# Point mutants of a minibinder against a Pseudomonas exonuclease

The target is an exonuclease from *Pseudomonas*.

Target sequence: MERPSFFVDFEASGIAPDSYPIEVAVVSSETSFSSLIRPARYWTHWSFDAQDMHGLTQDQLHQEGDTPVVVARNMNQLFSGQVLCSDSPQDSFWFDVLFEAADLLPMFELKPLEVFVGREAASEIYRRLPTTRHHRASNDATALMNACRAFFEA

Starting binder sequence: PSEEAIRELLSLIRKLERLREEGASFEEKKEVVRQIIEIFRSFDPEDEEVKELEKFHEEAGEEDIPDIERFIRRIASRYFEEYWEEKERRR

Folding the sequences together gives this model.
């Protein structure tokens, strides 16, 4: 059993074959990073049901987001050599889409919580998460970090 | 469908969109469509929609690429949704 230090979460344009990441956050006890992601020109999918959940608009992403290469480069610089913990295997999908668009090799890894702590402990930590999903990446990453801390310090 | 095959499928779909946005040749786009069809056939060689897509692809011209992409997304949505729901249940 290994206690994770860094927690990652992604938000996406929706759940579809051509969907893509729109926000990423990484939090630890010492630092936080978050970024909106400006969609690549060929990223055209958009779910309004998903928008109702995360509250971000396409205009906001294009105006305020960093390009995929900038986001990926920043993450490589900040998290090189680290293993980031996610609450969902699906986050690795958004991670791959981001780095594909950036045309960069990731310098860090993502692992789901159960790889760190085992399936039984992960289930207990997941039960400590809020029952309503937070729909911004930093809030969700922070919730996972807090649930994990509560489990280890109980 | 395996996670590896789903990821390859989705990567090819994104590649096709990129090639179209960049103005790549029709032959280059048509080859990516062929690779996508090959993956669909590996999921289910008897899939009737995939057979229809295959016939459409064989006769397609450049003007048909948007319709082919729409057709691909419809088929891909069935397999992607099944994959995604399976991953959520195992969590």
């Amino acid at each position: 059993m290994e206690r994770p230090s860094f927690f990652v979460d992604f938000e996406a344009s929706g759940i579809a074959p051509d969907s893509y990441p729109i926000e990423v956050a990484v939090v630890s006890s010492e630092t936080s990073f978050s970024s909106l992601i400006r969609p690549a020109r060929y990223w055209t999918h958009w779910s309004f049901d998903a928008q109702d959940m995360h509250g971000l608009t396409q205009d906001q992403l294009h105006q305020e987001g960093d390009t995929p290469v900038v986001v990926a480069r920043n993450m490589n610089q900040l998290f090189s050599g680290q293993v980031l913990c996610s609450d969902s295997p699906q986050d690795s999908f958004w991670f791959d889409v981001l780095f594909e668009a950036a045309d960069l090799l990731p310098m860090f890894e993502l692992k789901p919580l159960e790889v760190f702590v085992g399936r039984e402990a992960a289930s207990e930590i997941y039960r400590r998460l809020p029952t309503t999903r937070h729909h911004r990446a930093s809030n969700d990453a922070t919730a996972l970090m807090n649930a994990c801390r509560a489990f280890f310090e109980a | 469908p395996s996670e590896e095959a789903i990821r390859e499928l989705l990567s090819l779909i994104r590649k096709l969109e990129r090639l179209r946005e960049e103005g790549a040749s029709f032959e280059e786009k048509k080859e990516v469509v062929r690779q996508i069809i090959e993956i669909f056939r590996s999921f289910d060689p008897e899939d009737e929609e995939v057979k229809e897509l295959e016939k459409f692809h064989e006769e397609a011209g450049e003007e048909d690429i948007p319709d082919i992409e729409r057709f691909i997304r419809r088929i891909a949505s069935r397999y992607f949704e099944e994959y995604w729901e399976e991953k959520e249940r195992r969590r």

All structures and outcomes described here are computed predictions rather than experimental measurements.

## R91P

Binding with R91P is predicted to hold at about the starting level. The binder's terminal Arg91 forms a salt bridge with target Asp87 but lies near the like charge of target Arg133. Proline has neither interaction and only grazes the target, while binder Arg90 gains contact with target Pro89. These losses and gains may offset one another. The starting design remains the current lead.

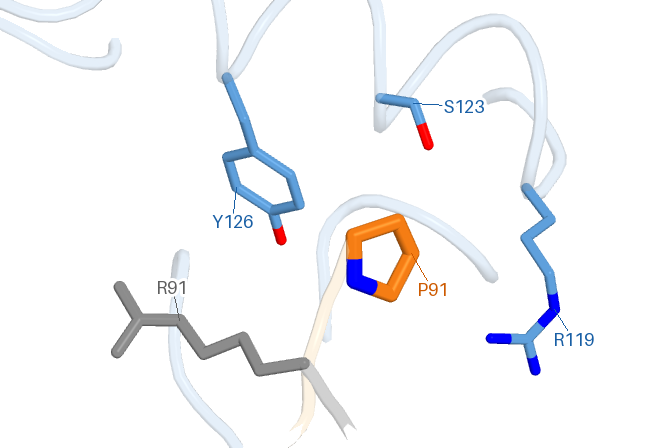
R91P, with the old binder overlaid on the new pose, showing the old side chain in gray, the new in orange, and target Arg119, Ser123 and Tyr126 in blue. Here and below, any dashes link polar atoms that lie close in one sampled model; some don't hold up in repeat predictions, and the text doesn't count them.

## R14L

Predicted affinity with R14L declines from that of the current lead. Arg14, in the binder's first helix, rests against target Val97 and pairs with target Glu100. With leucine, the binder cannot be placed reliably, so the new contacts are unknown. Losing a polar interaction is a plausible cause, and the mutation is dropped.

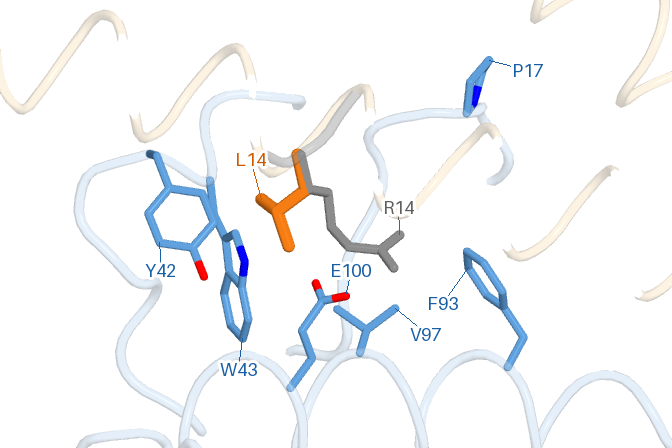
R14L overlaid on the earlier design's pose, with nearby target residues including Val97 and Glu100.

## E17K

All told, the E17K mutant is predicted to bind far more strongly than the current lead. Glu17, in binder helix 1, places a negative charge beside target Asp18. Lysine forms a salt bridge with that aspartate, lies against target Tyr42 and hydrogen bonds to target Thr44. Elsewhere, binder Lys87 gains contact with target Pro89. Turning repulsion into attraction probably explains much of the gain, and this mutant becomes the current lead.

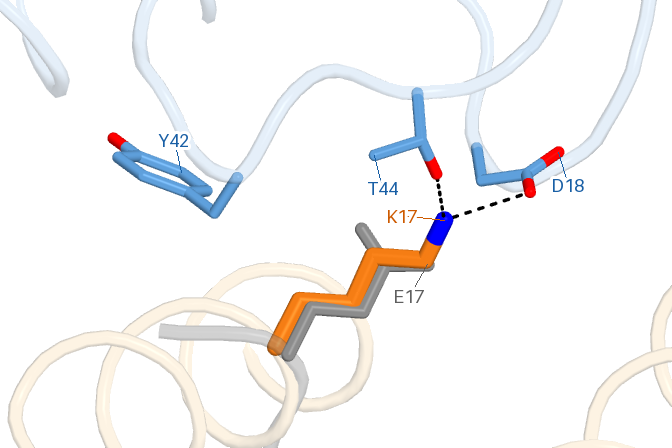
E17K with target Asp18, Tyr42 and Thr44.

## R18L

The R18L mutant is expected to bind far less avidly than the current lead. Arg18, in binder helix 1, leans on target Tyr42, whereas the mutant yields no dependable binding geometry. Arginine's reach and flat, cationic tip may suit the aromatic ring in a way that a shorter, branched leucine cannot. Arg18 is retained.

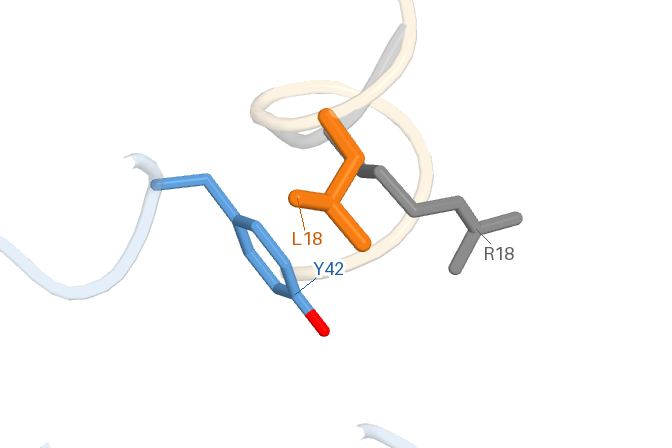
R18L overlaid on the earlier design's pose, beside target Tyr42.

## Y83F

Modelled binding after Y83F is stronger. Residue 83, in binder helix 4, sits against target Phe93 as either tyrosine or phenylalanine, so the contacts alone do not explain the gain. Removing the hydroxyl may spare the cost of holding a polar group against a hydrophobic surface. Y83F joins E17K in the current lead.

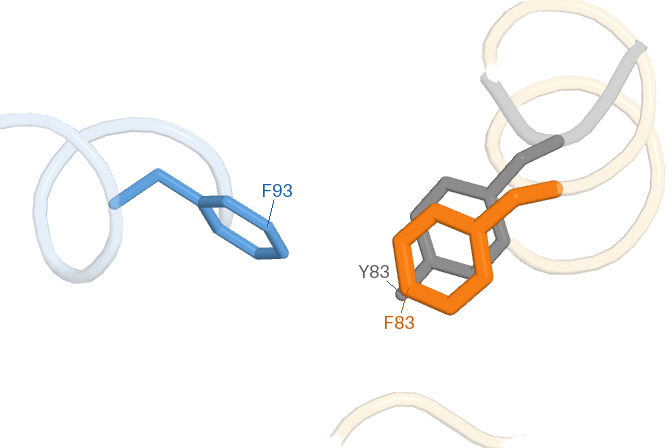
Y83F with target Phe93.

## K87A

Binding with K87A is predicted to worsen. Lys87, in binder helix 4, contacts target Pro89, and so does alanine. The differences lie elsewhere: binder Trp84 trades target Pro89 for Ile15, binder Glu3 leaves target Phe93, and binder Arg91 gains a salt bridge with target Asp87. Shortening the side chain may therefore act indirectly, by disturbing nearby packing. The mutation is not kept.

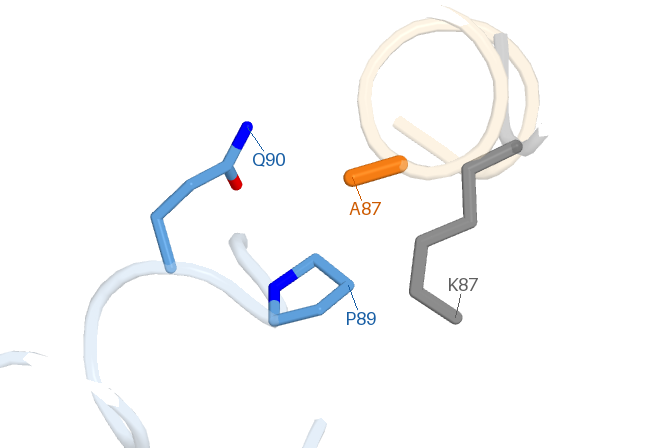
K87A with target Pro89 and Gln90, the old binder overlaid on the new pose.

## R14H

Computed affinity with R14H shows no real departure from the current lead. Histidine keeps arginine's contact with target Val97 and loses the Glu100 salt bridge, but touches target Asp18 and hydrogen bonds to the backbone of target Ser19. The binder shifts, losing hydrogen bonds from its Arg7 and Ser11 to target Ser92 and Glu100, respectively, while its Arg18 takes over the pairing with Glu100. The new polar contacts appear to compensate for the old, and the current lead keeps Arg14.

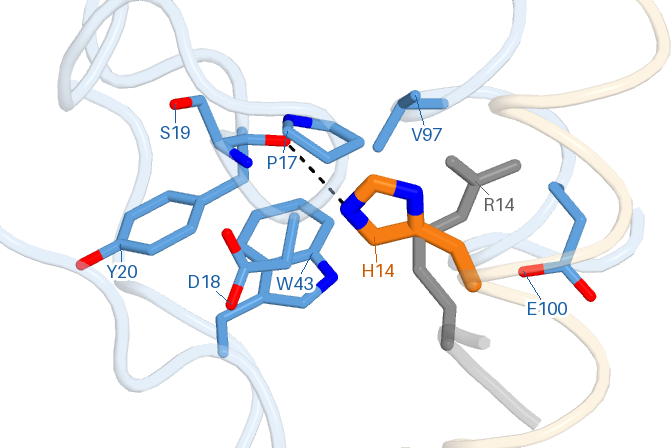
R14H among target residues including Asp18, Ser19, Val97 and Glu100.

## R90W

Overall, the R90W mutant is predicted to bind more weakly than the current lead. Arg90, at the end of binder helix 4, only brushes target Arg119, whereas tryptophan settles against it. However, binder Trp84 exchanges target Pro89 for Ile15 and Trp94, and binder Glu3 loses target Phe93. The added peripheral contact seemingly does not repay this rearrangement, so Arg90 stays.

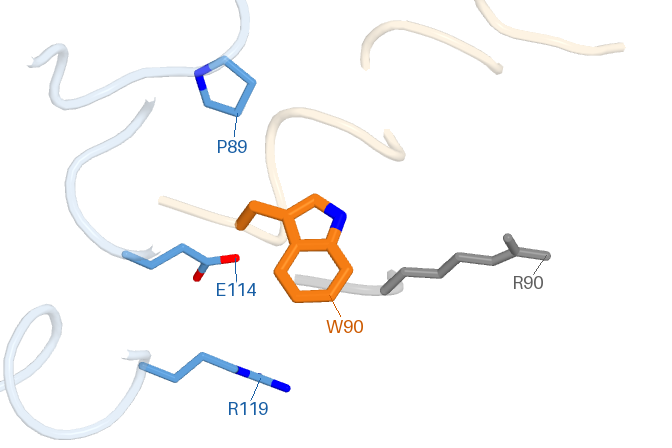
R90W with target Pro89, Glu114 and Arg119, the old binder overlaid on the new pose.

## R73Y

The R73Y mutant is expected to bind about as well as the current lead. Arg73, in binder helix 4, lies against target Asp18 and forms a salt bridge with it. Tyrosine substitutes a hydrogen bond and extends the packing to target Pro17. A positive charge thus seems dispensable here, but the mutation is not carried forward.

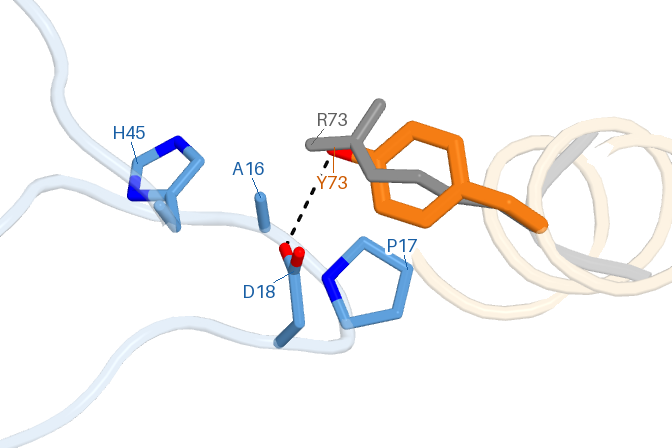
R73Y with target Ala16, Pro17, Asp18 and His45.

## I6W

Predicted binding after I6W is far weaker. Ile6, in binder helix 1, makes only glancing contact with target Phe93, and the tryptophan mutant has no reliably modelled complex. A light contact need not imply spare room: the bulky indole may crowd the interface or the binder's own helices. The current lead is unchanged.

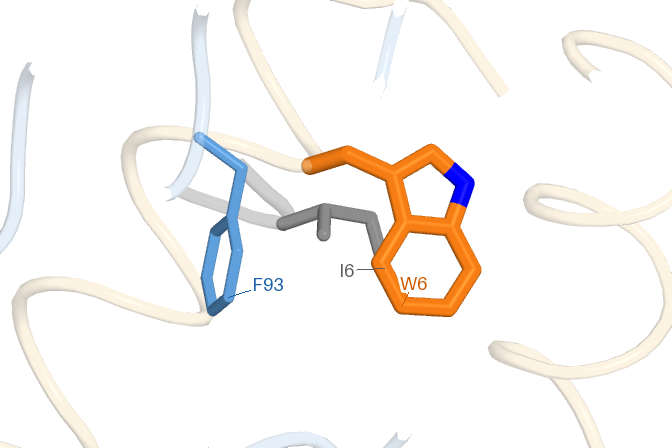
I6W with target Phe93.

## R14L in the E17K/Y83F background

Binding with R14L, now alongside E17K and Y83F, is predicted to worsen greatly. Leucine contacts target Asp18 and Val97 but cannot keep arginine's salt bridge with Glu100. As with histidine, binder Arg18 picks up that glutamate, and the hydrogen bonds from binder Arg7 and Ser11 disappear. Leucine, however, cannot supply histidine's hydrogen bond to target Ser19. Together, these mutants suggest that position 14 needs a polar interaction of its own. Arg14 is again retained.

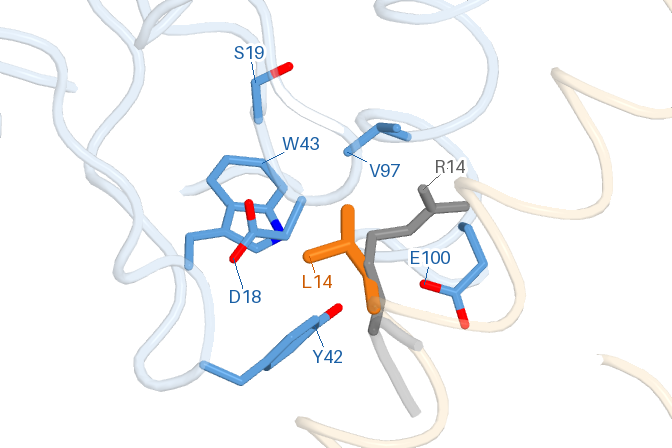
R14L among target residues including Asp18, Ser19, Val97 and Glu100.

## S77Y

Computed affinity with S77Y falls far below that of the current lead. Ser77, in binder helix 4, sits against target Pro17. Tyrosine preserves that contact, but the binder shifts and its Trp84 moves from target Pro89 to Ile15. The large ring probably prevents the helix from seating as it does with serine. The mutation is discarded.

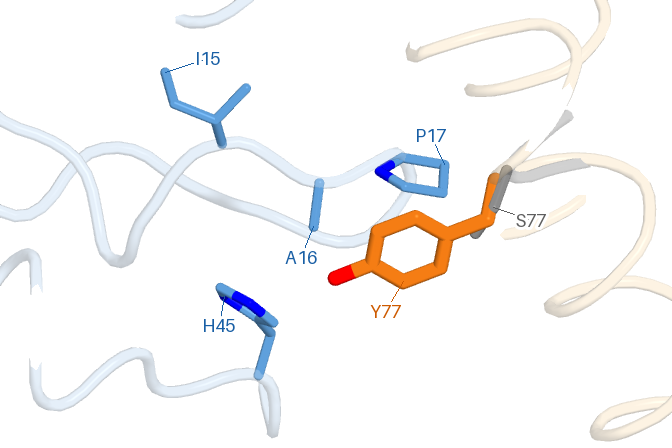
S77Y with target Ile15, Ala16, Pro17 and His45.

## R73L

All told, the R73L mutant is predicted to bind more strongly than the current lead. Leucine stays against target Asp18 while giving up arginine's salt bridge, so the contacts offer no direct explanation. Binder Lys17 already pairs with that aspartate, and a second polar partner, whether arginine or tyrosine, may cost more to strip of water than it returns. R73L enters the current lead.

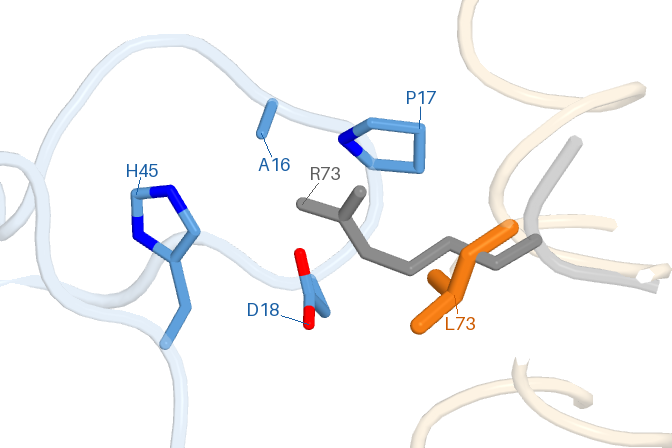
R73L with target Ala16, Pro17, Asp18 and His45.

## I6A

The I6A mutant is expected to bind less avidly than the current lead. Binder Ile6 now rests against target Phe93, but alanine makes no consistent target contact, and binder Glu3 also loses touch with that ring. Taken with I6W, this suggests a preference for a medium-sized hydrophobic side chain. Ile6 is kept.

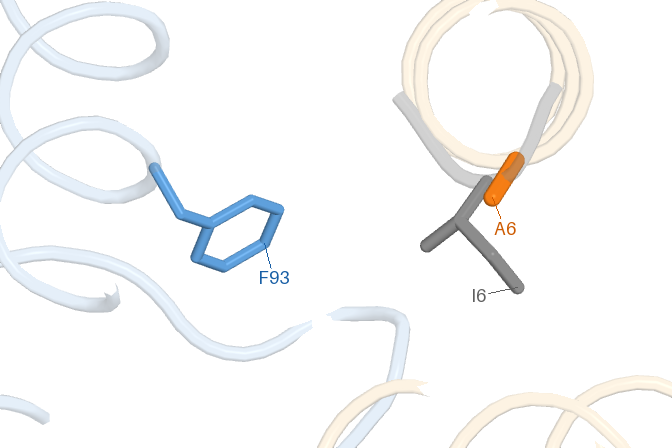
I6A with target Phe93.

## K87Q

Modelled binding after K87Q is about the same. Glutamine gives up lysine's contact with target Pro89, and binder Glu3 leaves target Phe93, so neither contact appears essential. Unlike K87A, this mutation leaves binder Trp84 against target Pro89, which may explain why the longer side chain is better tolerated. The current lead keeps Lys87.

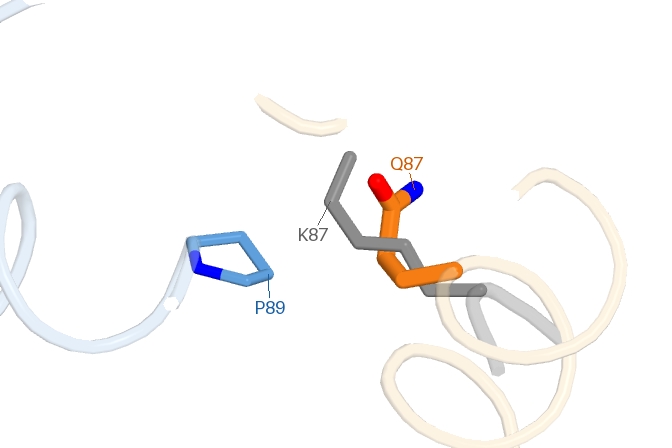
K87Q with target Pro89.

## E17K, Y83F and R73L combined

The best design of the series carries E17K, Y83F and R73L. It is predicted to bind far more strongly than the starting design, and its interface is modelled with confidence.

Final binder sequence: PSEEAIRELLSLIRKLKRLREEGASFEEKKEVVRQIIEIFRSFDPEDEEVKELEKFHEEAGEEDIPDIERFILRIASRYFEEFWEEKERRR

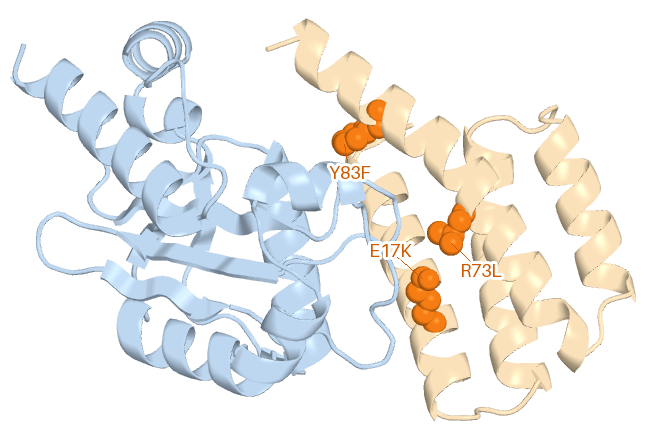
The final complex, with the target in pale blue, the binder in pale orange, and the side chains changed by E17K, Y83F and R73L as orange spheres.

The predictions favor an interface carried by binder helices 1 and 4. Helix 1 meets the target's charges with opposite ones: binder Lys17 pairs with target Asp18, Arg14 with Glu100, Arg7 with Asp96, and Glu21 with Arg41, although the last two pairs are not probed by mutation. Position 14 accepts arginine or histidine, and position 18 favors arginine against target Tyr42.

Around target Phe93, the predictions favor a medium-sized hydrophobic residue at binder position 6 and phenylalanine over tyrosine at 83. Along the target's Ile15 to Asp18 loop, they favor a small residue at binder position 77 and leucine at 73. Binder Leu10, Ala76, Phe80 and Trp84 supply further packing, though their individual contributions are untested.

The features to avoid are a negative charge at binder position 17, leucine at 14 or 18, bulky aromatics at 6, 77 or 90, and truncation to alanine at 6 or 87.